# Editing a nanobody against a response regulator

A single tyrosine stands out at the site considered here, near the start of a helix that lies beside a cluster of acidic residues and several hydrophobic strands. The target is a response regulator from Pseudomonadota, possibly just one domain of it, and the binder is a nanobody (VHH) of 125 residues.

Target sequence: VMTRVLIIEDEESYREATAFMLRKEGFEVNTAANGADGLEIYSHNGADIVLLDLMMPGLPGTEVCRQLRQRG

Starting nanobody: QVQLVESGGGSVQAGGSLRLSCAASGYTLSNFIIGWFRQAPGKEREGVAALSTRSGSTYYADSVKGRFTVSLDNAKNTVYLQMNSLKPEDTALYYCAALNLLGGGGIEIKEFEYWGQGTQVTVSA

The predicted pose of the binder on its target:
């Protein structure tokens, strides 16, 4: 069973580099450019690990973290 | 706790080479992704290269592919970034960072946990 990772990161090159490396390590990876999209993906696909940039603009990473914990 | 220290930065003319080091202390680098990132003033931070200490797999951004090589020296607990054929657009503050690949069950909130202070690379035309 593949471990599912959700990356929530607004920086495209950082997001894509991390996703690429994790997929090569055998993880199933979904990505989102912002917290709202990340929460949507989590609701549909679930995740075992969430990599979250706490300094994202818009919905603060701390609020994204709180909402993920409520759903999980 | 794990501390990462970058070194090897400096000034070179275009076409030159530098080798950056990312030395870890406190823990042996195993089961980590070690990433090299850079940020020029007024620009967004970007990923440059990465190496898995678990599998040896590597990543290179298109802008550096063929010019930069990342490698690991387990005995020295150090990851290197060999930068060849340097261009003025490679000028930036370079950081290394570590992401632990070991996870538990359930939902975990993770990000790159450890970052160095950065080492400056300046490439003159």
């Amino acid at each position: 069973v593949m471990t599912r990772v959700l990356i929530i990161e607004d920086e495209e090159s950082y997001r894509e580099a991390t996703a690429f490396m994790l997929r090569k390590e055998g993880f199933e990876v979904n990505t989102a450019a912002n917290g709202a999209d990340g929460l949507e993906i989590y609701s549909h696909n679930g995740a075992d690990i969430v990599l979250l940039d706490l300094m994202m603009p818009g919905l603060p990473g701390t609020e994204v973290c709180r909402q993920l914990r409520q759903r999980g | 706790q794990v501390q990462l220290v970058e070194s090897g930065g400096g000034s070179v003319q275009a076409g030159g080479s530098l080798r950056l080091s990312c030395a870890a202390s406190g823990y042996t680098l195993s089961n980590f992704i070690i990433g090299w990132f850079r940020q020029a003033p007024g620009k967004e931070r970007e990923g440059v290269a990465a190496l898995s200490t678990r599998s040896g797999s590597t990543y290179y951004a298109d802008s550096v592919k063929g010019r930069f090589t990342v490698s690991l020296d387990n005995a020295k607990n150090t990851v290197y970034l060999q930068m060849n054929s340097l261009k003025p657009e490679d000028t930036a503050l370079y950081y290394c960072a570590a992401l632990n690949l070991l996870g538990g069950g359930g939902i975990e909130i993770k990000e790159f946990e450890y970052w160095g202070q950065g080492t400056q690379v300046t490439v003159s035309a």

Every structure and outcome below is a computed prediction of the interface, untested by experiment. Residues are numbered sequentially along each chain, not by an antibody scheme. Each step edits the nanobody and compares the result with the parent, the best design so far. The first parent is the starting design, which has no reliable modelled position on the target.

## CDR2 and other loop positions

Step 1, Y59I+K110Q, underperforms the parent in silico. It replaces an aromatic ring in CDR2 with a branched aliphatic side chain and removes a positive charge from CDR3. Neither design docks convincingly, so there are no contacts to explain the drop, and the two edits cannot be separated.

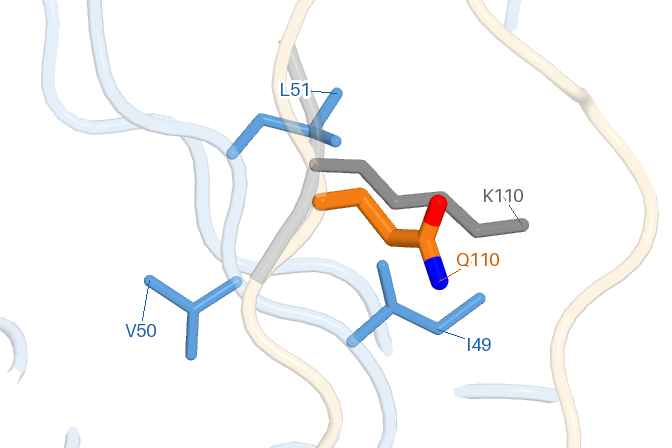
K110Q near target I49, V50 and L51, with the old side chain in gray, the new one in orange and the target's residues in blue. The close-ups each come from a single predicted structure, whose polar contacts are dashed; a bond that most other predictions lack is treated as absent in the text.

Step 2 makes T58S in CDR2, and the rank hardly moves. Serine keeps threonine's hydroxyl and gives up only a methyl group. The placement stays uncertain, and the parent is retained.

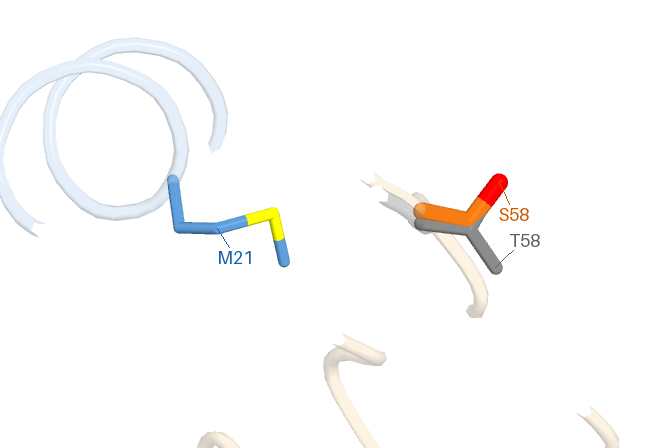
T58S, shown with target M21.

With Y59F in step 3, predicted binding is also about the same. This edit keeps the CDR2 ring and removes its hydroxyl. That hints that the hydroxyl matters little, though the model still offers no dependable contacts.

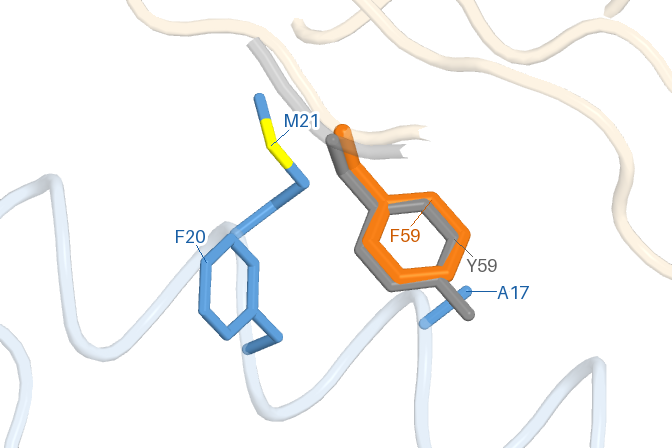
Y59F beside target A17, F20 and M21.

Step 4, Y59R, gives a poorer predicted binder. A flexible, charged chain takes the place of the ring, and the complex remains ill defined. Set beside the neutral result for phenylalanine, this suggests that the ring is the useful part of the nanobody's Y59.

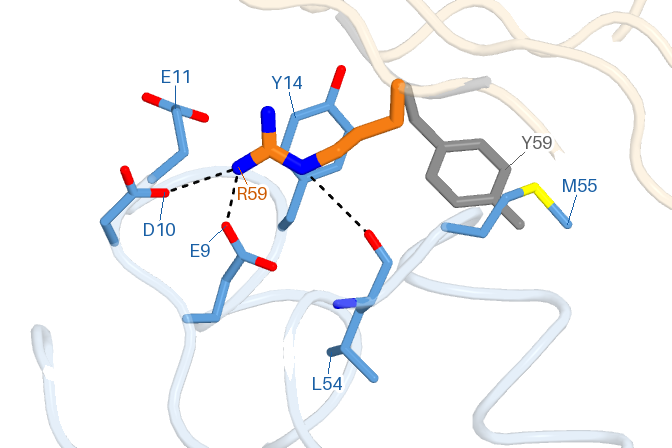
Y59R, with the old binder laid onto the new pose, near target E9, D10, E11, Y14, L54 and M55.

In step 5, R54G+K110L is predicted to weaken binding. The pair removes a positive charge from each of CDR2 and CDR3, leaving a flexible glycine and a hydrophobic leucine. With no trustworthy pose, the loss cannot be traced to either edit.

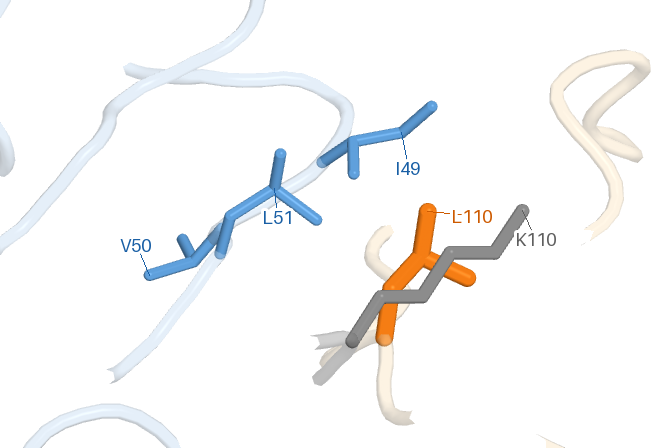
K110L beside target I49, V50 and L51.

Step 6, I33Y, ranks worse than the parent. It puts a larger, partly polar side chain into CDR1. The extra bulk may be hard to accommodate, but neither model is settled enough to show this. The starting design remains the parent.

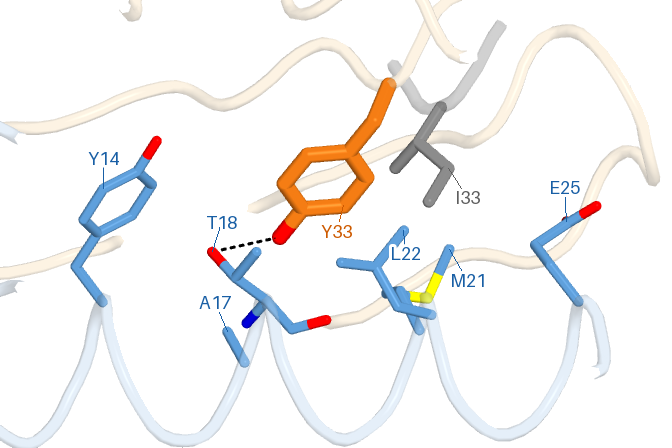
I33Y among target Y14, A17, T18, M21, L22 and E25.

## Along CDR3

Step 7 tries I107T, which performs on a par with the parent in silico. Threonine is branched like isoleucine but smaller and more polar. The nanobody still has no definite placement, so the tie says little about what this position needs.

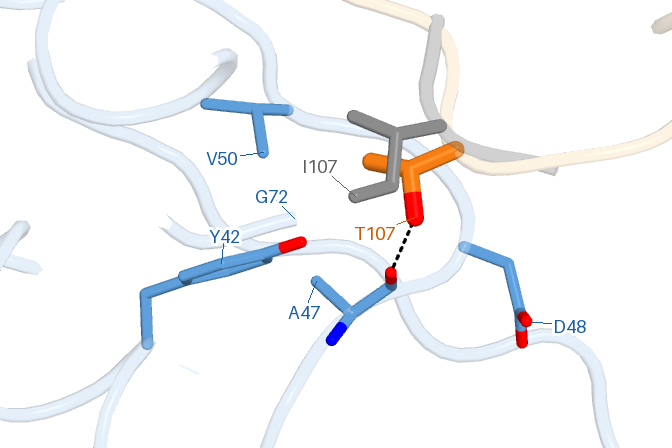
I107T with target Y42, A47, D48, V50 and G72.

K110Y, in step 8, leaves predicted binding essentially unchanged. Exchanging lysine's charge for an aromatic ring does nothing to settle the docking, and the nanobody keeps K110.

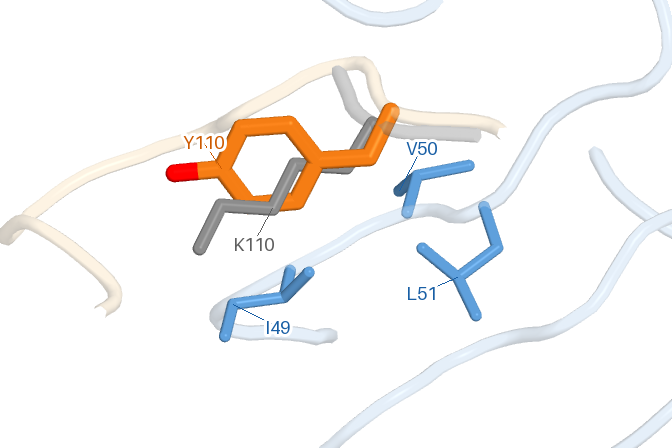
K110Y beside target I49, V50 and L51.

Step 9, I109Y, ranks about level with the parent. This time there are contacts to read: the new tyrosine rests against the target's L52 and L54. Two leucines are plausible partners for a ring, yet the overall result is no better, and the edit is not carried forward.

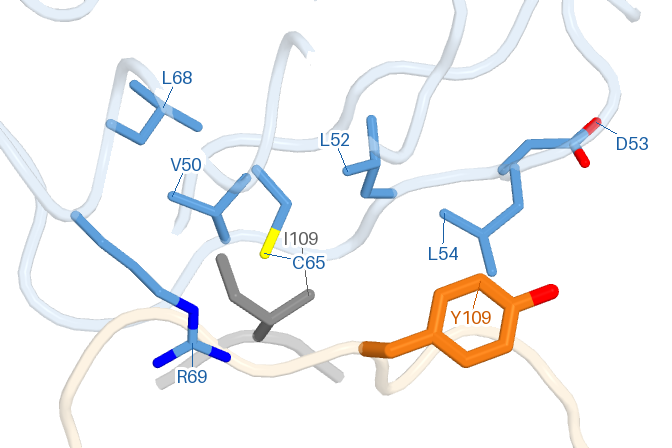
I109Y near target V50, L52, D53, L54 and C65.

Step 10, E111R, outperforms the parent in silico. The nanobody now has a credible pose, although the arginine only grazes the target's L51, L52 and L54. Such light contact hardly explains the gain. One possibility is that the old glutamate was repelled by the target's acidic cluster, which includes E9, E11 and D53, so that removing the negative charge is what helps. This design becomes the parent.

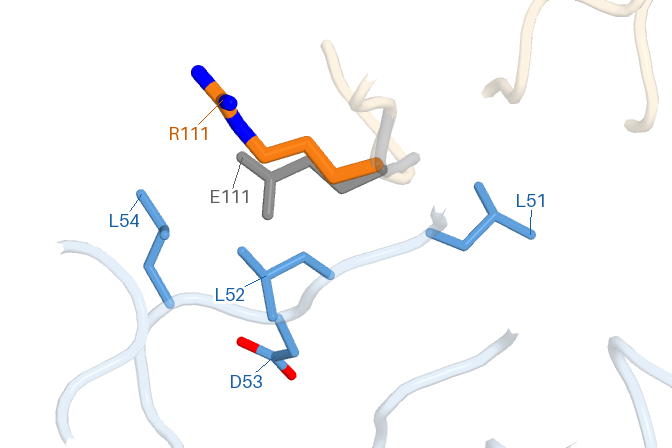
E111R with target L51, L52, D53 and L54.

## The helix face and the end of CDR3

In step 11, Y59T is predicted to weaken binding. In the parent, the nanobody's Y59 lies across A17, F20 and M21, a hydrophobic patch on the target's helix. With threonine there, the pose becomes uncertain again. A short side chain probably cannot cover that patch, a reading consistent with phenylalanine being tolerated earlier and arginine not.

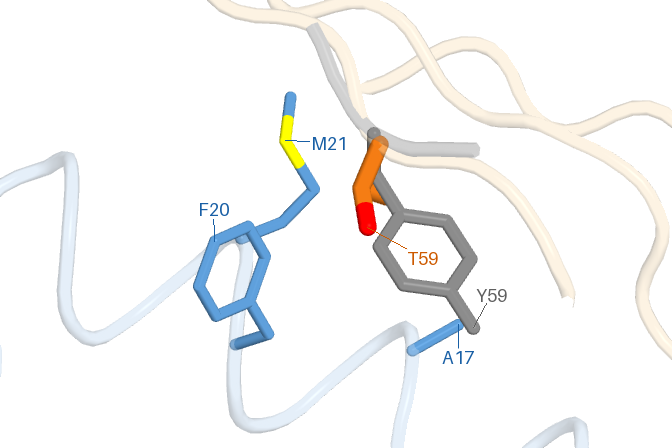
Y59T beside target A17, F20 and M21.

Step 12, E113D, makes no real difference to the rank. It shortens an acidic side chain at the end of CDR3, and neither version makes lasting contact with the target. Elsewhere the nanobody's L99 picks up a contact with target L22, with no net benefit, so the parent stands.

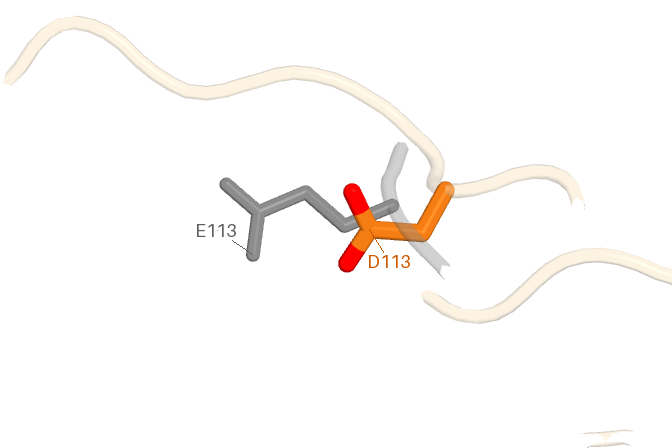
E113D, with no target residue close enough to be drawn.

Step 13 introduces S52N and yields a far poorer predicted binder. The parent's S52, in CDR2, forms a hydrogen bond with target E25, whereas the variant has no reliable pose at all. Asparagine can also donate hydrogen bonds, but it is larger and holds its donor farther out. The position seems to need serine's compact geometry as well as its polarity.

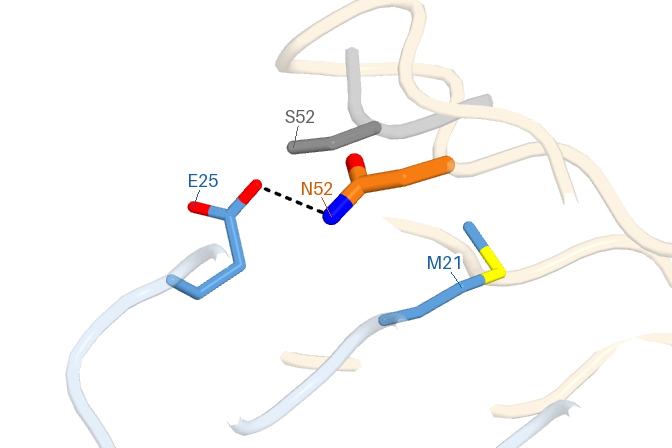
S52N near target M21 and E25.

A50L, in step 14, ranks better than the parent. The alanine in CDR2 touches only target M21, while leucine reaches both M21 and A17, probably filling spare room against the hydrophobic face of the helix. Other contacts appear too: the nanobody's framework residues E44 and E46 meet target E11 and S13, respectively, and its S52 now packs against target E25. The new parent carries A50L and E111R.

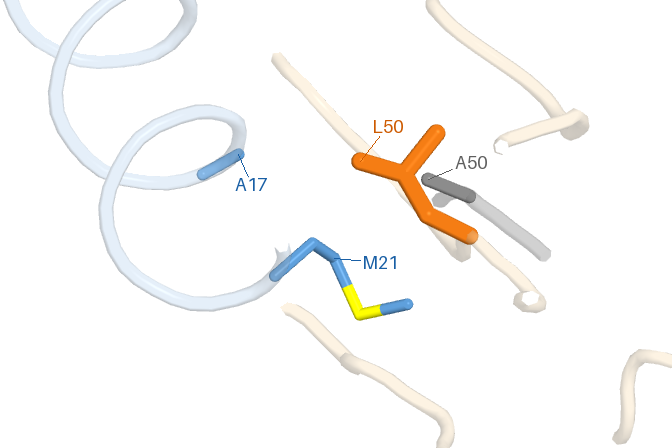
A50L beside target A17 and M21.

## CDR3 and the target's strands

Step 15, R111V, is predicted to strengthen binding. Where arginine merely brushes the target's L51 and L52, valine sits against its Y14 and L51, bridging helix and strand. The nanobody's I107 also gains contact with target V50, while its S52 loses the packing on target E25.

Valine's success suggests that the earlier gain at this position did not depend on a positive charge. Both replacements remove the glutamate, and the compact hydrophobic one appears to fit these neighbors better. V111 is carried forward.

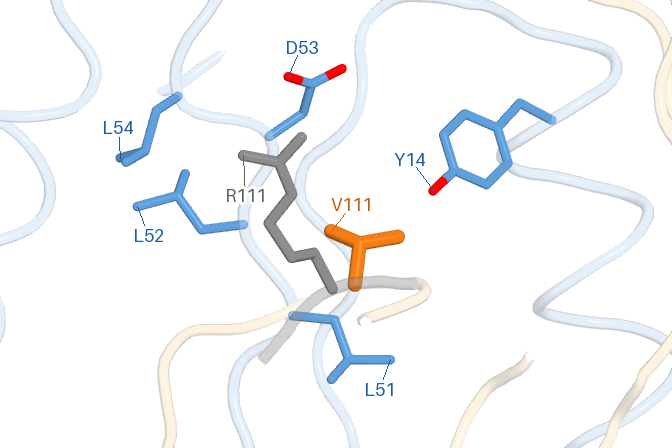
R111V with target Y14, L51, L52, D53 and L54.

Step 16 combines L102F+E108R, and the result is a better predicted binder. Nanobody position 102 has no consistent target contact as either leucine or phenylalanine. At position 108, glutamate makes a backbone-to-backbone hydrogen bond with target V50. Arginine keeps that bond, adds another with target L52, and lays its side chain on target I49 and L51. Nearby, the nanobody's I107 gains target L52 and C65, and its V111 gains target I7.

CDR3 thus pairs with the target's strand much as a neighboring strand in a sheet would, and arginine's long aliphatic stem may suit the hydrophobic residues there. The visible changes center on position 108, but neither edit is tested alone, so the credit belongs to the pair. Both enter the parent.

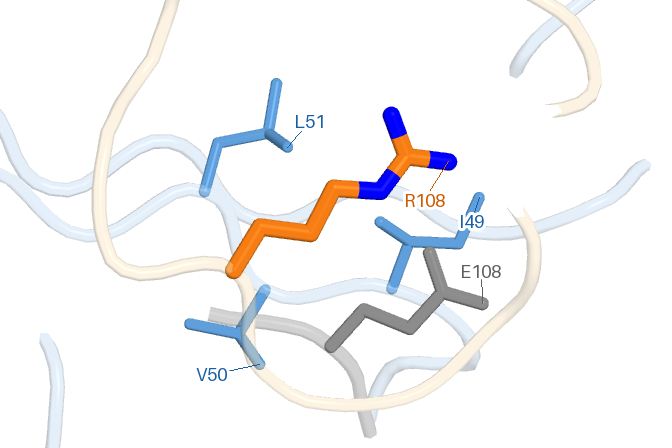
E108R, with the old binder laid onto the new pose, beside target I49, V50 and L51.

## Around the target's M21 and E25

Step 17, I33G+Y59D, underperforms the parent in silico by a wide margin. In the parent, I33 contacts target M21 and L22, and Y59 covers target A17, F20 and M21. Glycine removes the first side chain, aspartate puts a charge in place of the second, and the model no longer docks convincingly. Stripping hydrophobic cover from both sides of target M21 is a likely cause, though each edit's share is unknown.

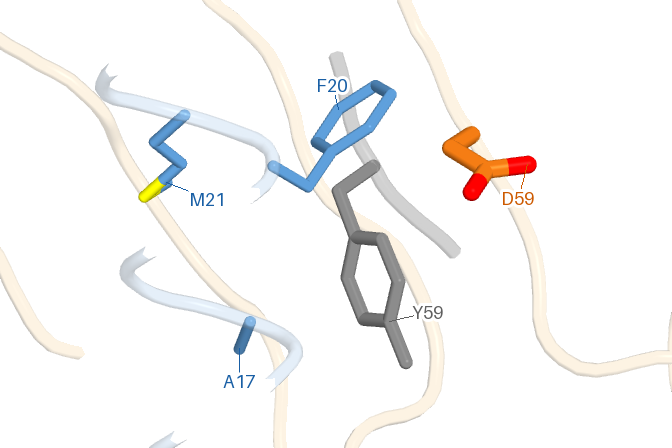
Y59D beside target A17, F20 and M21.

In step 18, L101R ranks far worse. The leucine in CDR3 rests on target E25 and F27. Arginine keeps both contacts and adds a salt bridge to E25 and a hydrogen bond to that residue's backbone. Farther along the loop, however, the nanobody's I107 loses target L52 and its V111 loses target I7.

The local contacts alone do not explain so large a drop. Accommodating the charged side chain may disturb the way CDR3 seats, at a cost the salt bridge cannot repay. The parent keeps L101.

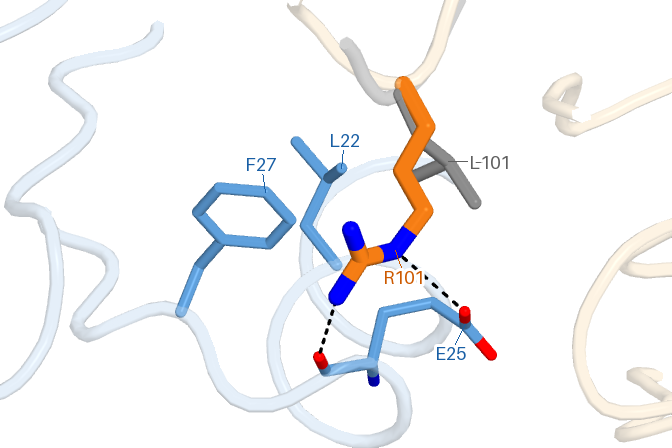
L101R near target L22, E25 and F27.

Step 19 repeats I33Y on the current parent, and it is predicted to weaken binding greatly. Like isoleucine, tyrosine contacts target M21 and L22, and it adds a hydrogen bond to target E25. But the whole pose shifts. The nanobody's S57, L101 and F102 gain contacts with target M21, I49 and F27, respectively. Meanwhile its E44 leaves target E11, and its R45 loses both a salt bridge to target E9 and a backbone hydrogen bond to target E11.

The larger ring probably pushes the nanobody out of position, trading framework anchors for less useful contacts. The edit fares worse on both parents tried and is dropped.

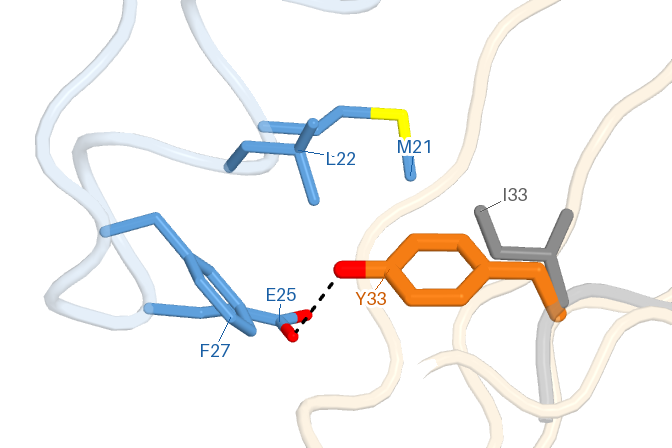
I33Y, with the old binder laid onto the new pose, near target M21, L22, E25 and F27.

## What the predictions favor for this target

The best design overall comes from step 16 and carries A50L+L102F+E108R+E111V. It ranks far better than the start and has a confidently predicted interface.

Final nanobody: QVQLVESGGGSVQAGGSLRLSCAASGYTLSNFIIGWFRQAPGKEREGVALLSTRSGSTYYADSVKGRFTVSLDNAKNTVYLQMNSLKPEDTALYYCAALNLFGGGGIRIKVFEYWGQGTQVTVSA

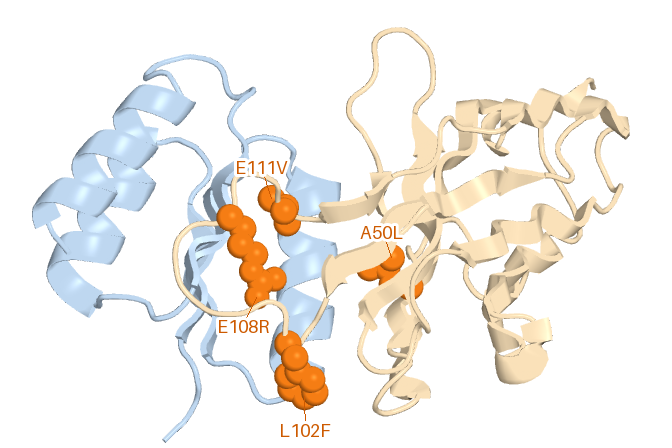
The whole final complex, with the target in pale blue, the binder in pale orange and the side chains that differ from the start as orange spheres.

The predictions favor hydrophobic cover of the right size along the target's helix. Target Y14 is surrounded by the nanobody's F37, R45, V111, F112 and W115. The stretch from target A17 to L22 suits isoleucine at nanobody position 33, leucine at 50 and an aromatic ring at 59. Toward the helix's end, the models favor the nanobody's small S52, which joins its S55 in hydrogen bonding to target E25, and its uncharged L101 against target F27.

Along the target's strand, they favor a CDR3 that pairs backbone to backbone. The nanobody's G106, R108 and K110 together bond to target D48, V50 and L52, while its I107, I109 and the stem of R108 cover hydrophobic neighbors. Position 111 does best with a compact hydrophobic side chain. At the acidic cluster, framework R45 forms salt bridges with target E9, E11 and D53, although no step edits it directly.

The changes to avoid, by these predictions, are a glutamate at nanobody position 111, loss of the ring at 59, asparagine at 52, tyrosine at 33 and arginine at 101. A new hydrogen bond or salt bridge to target E25 is not favored when it comes with lost contacts elsewhere in the interface.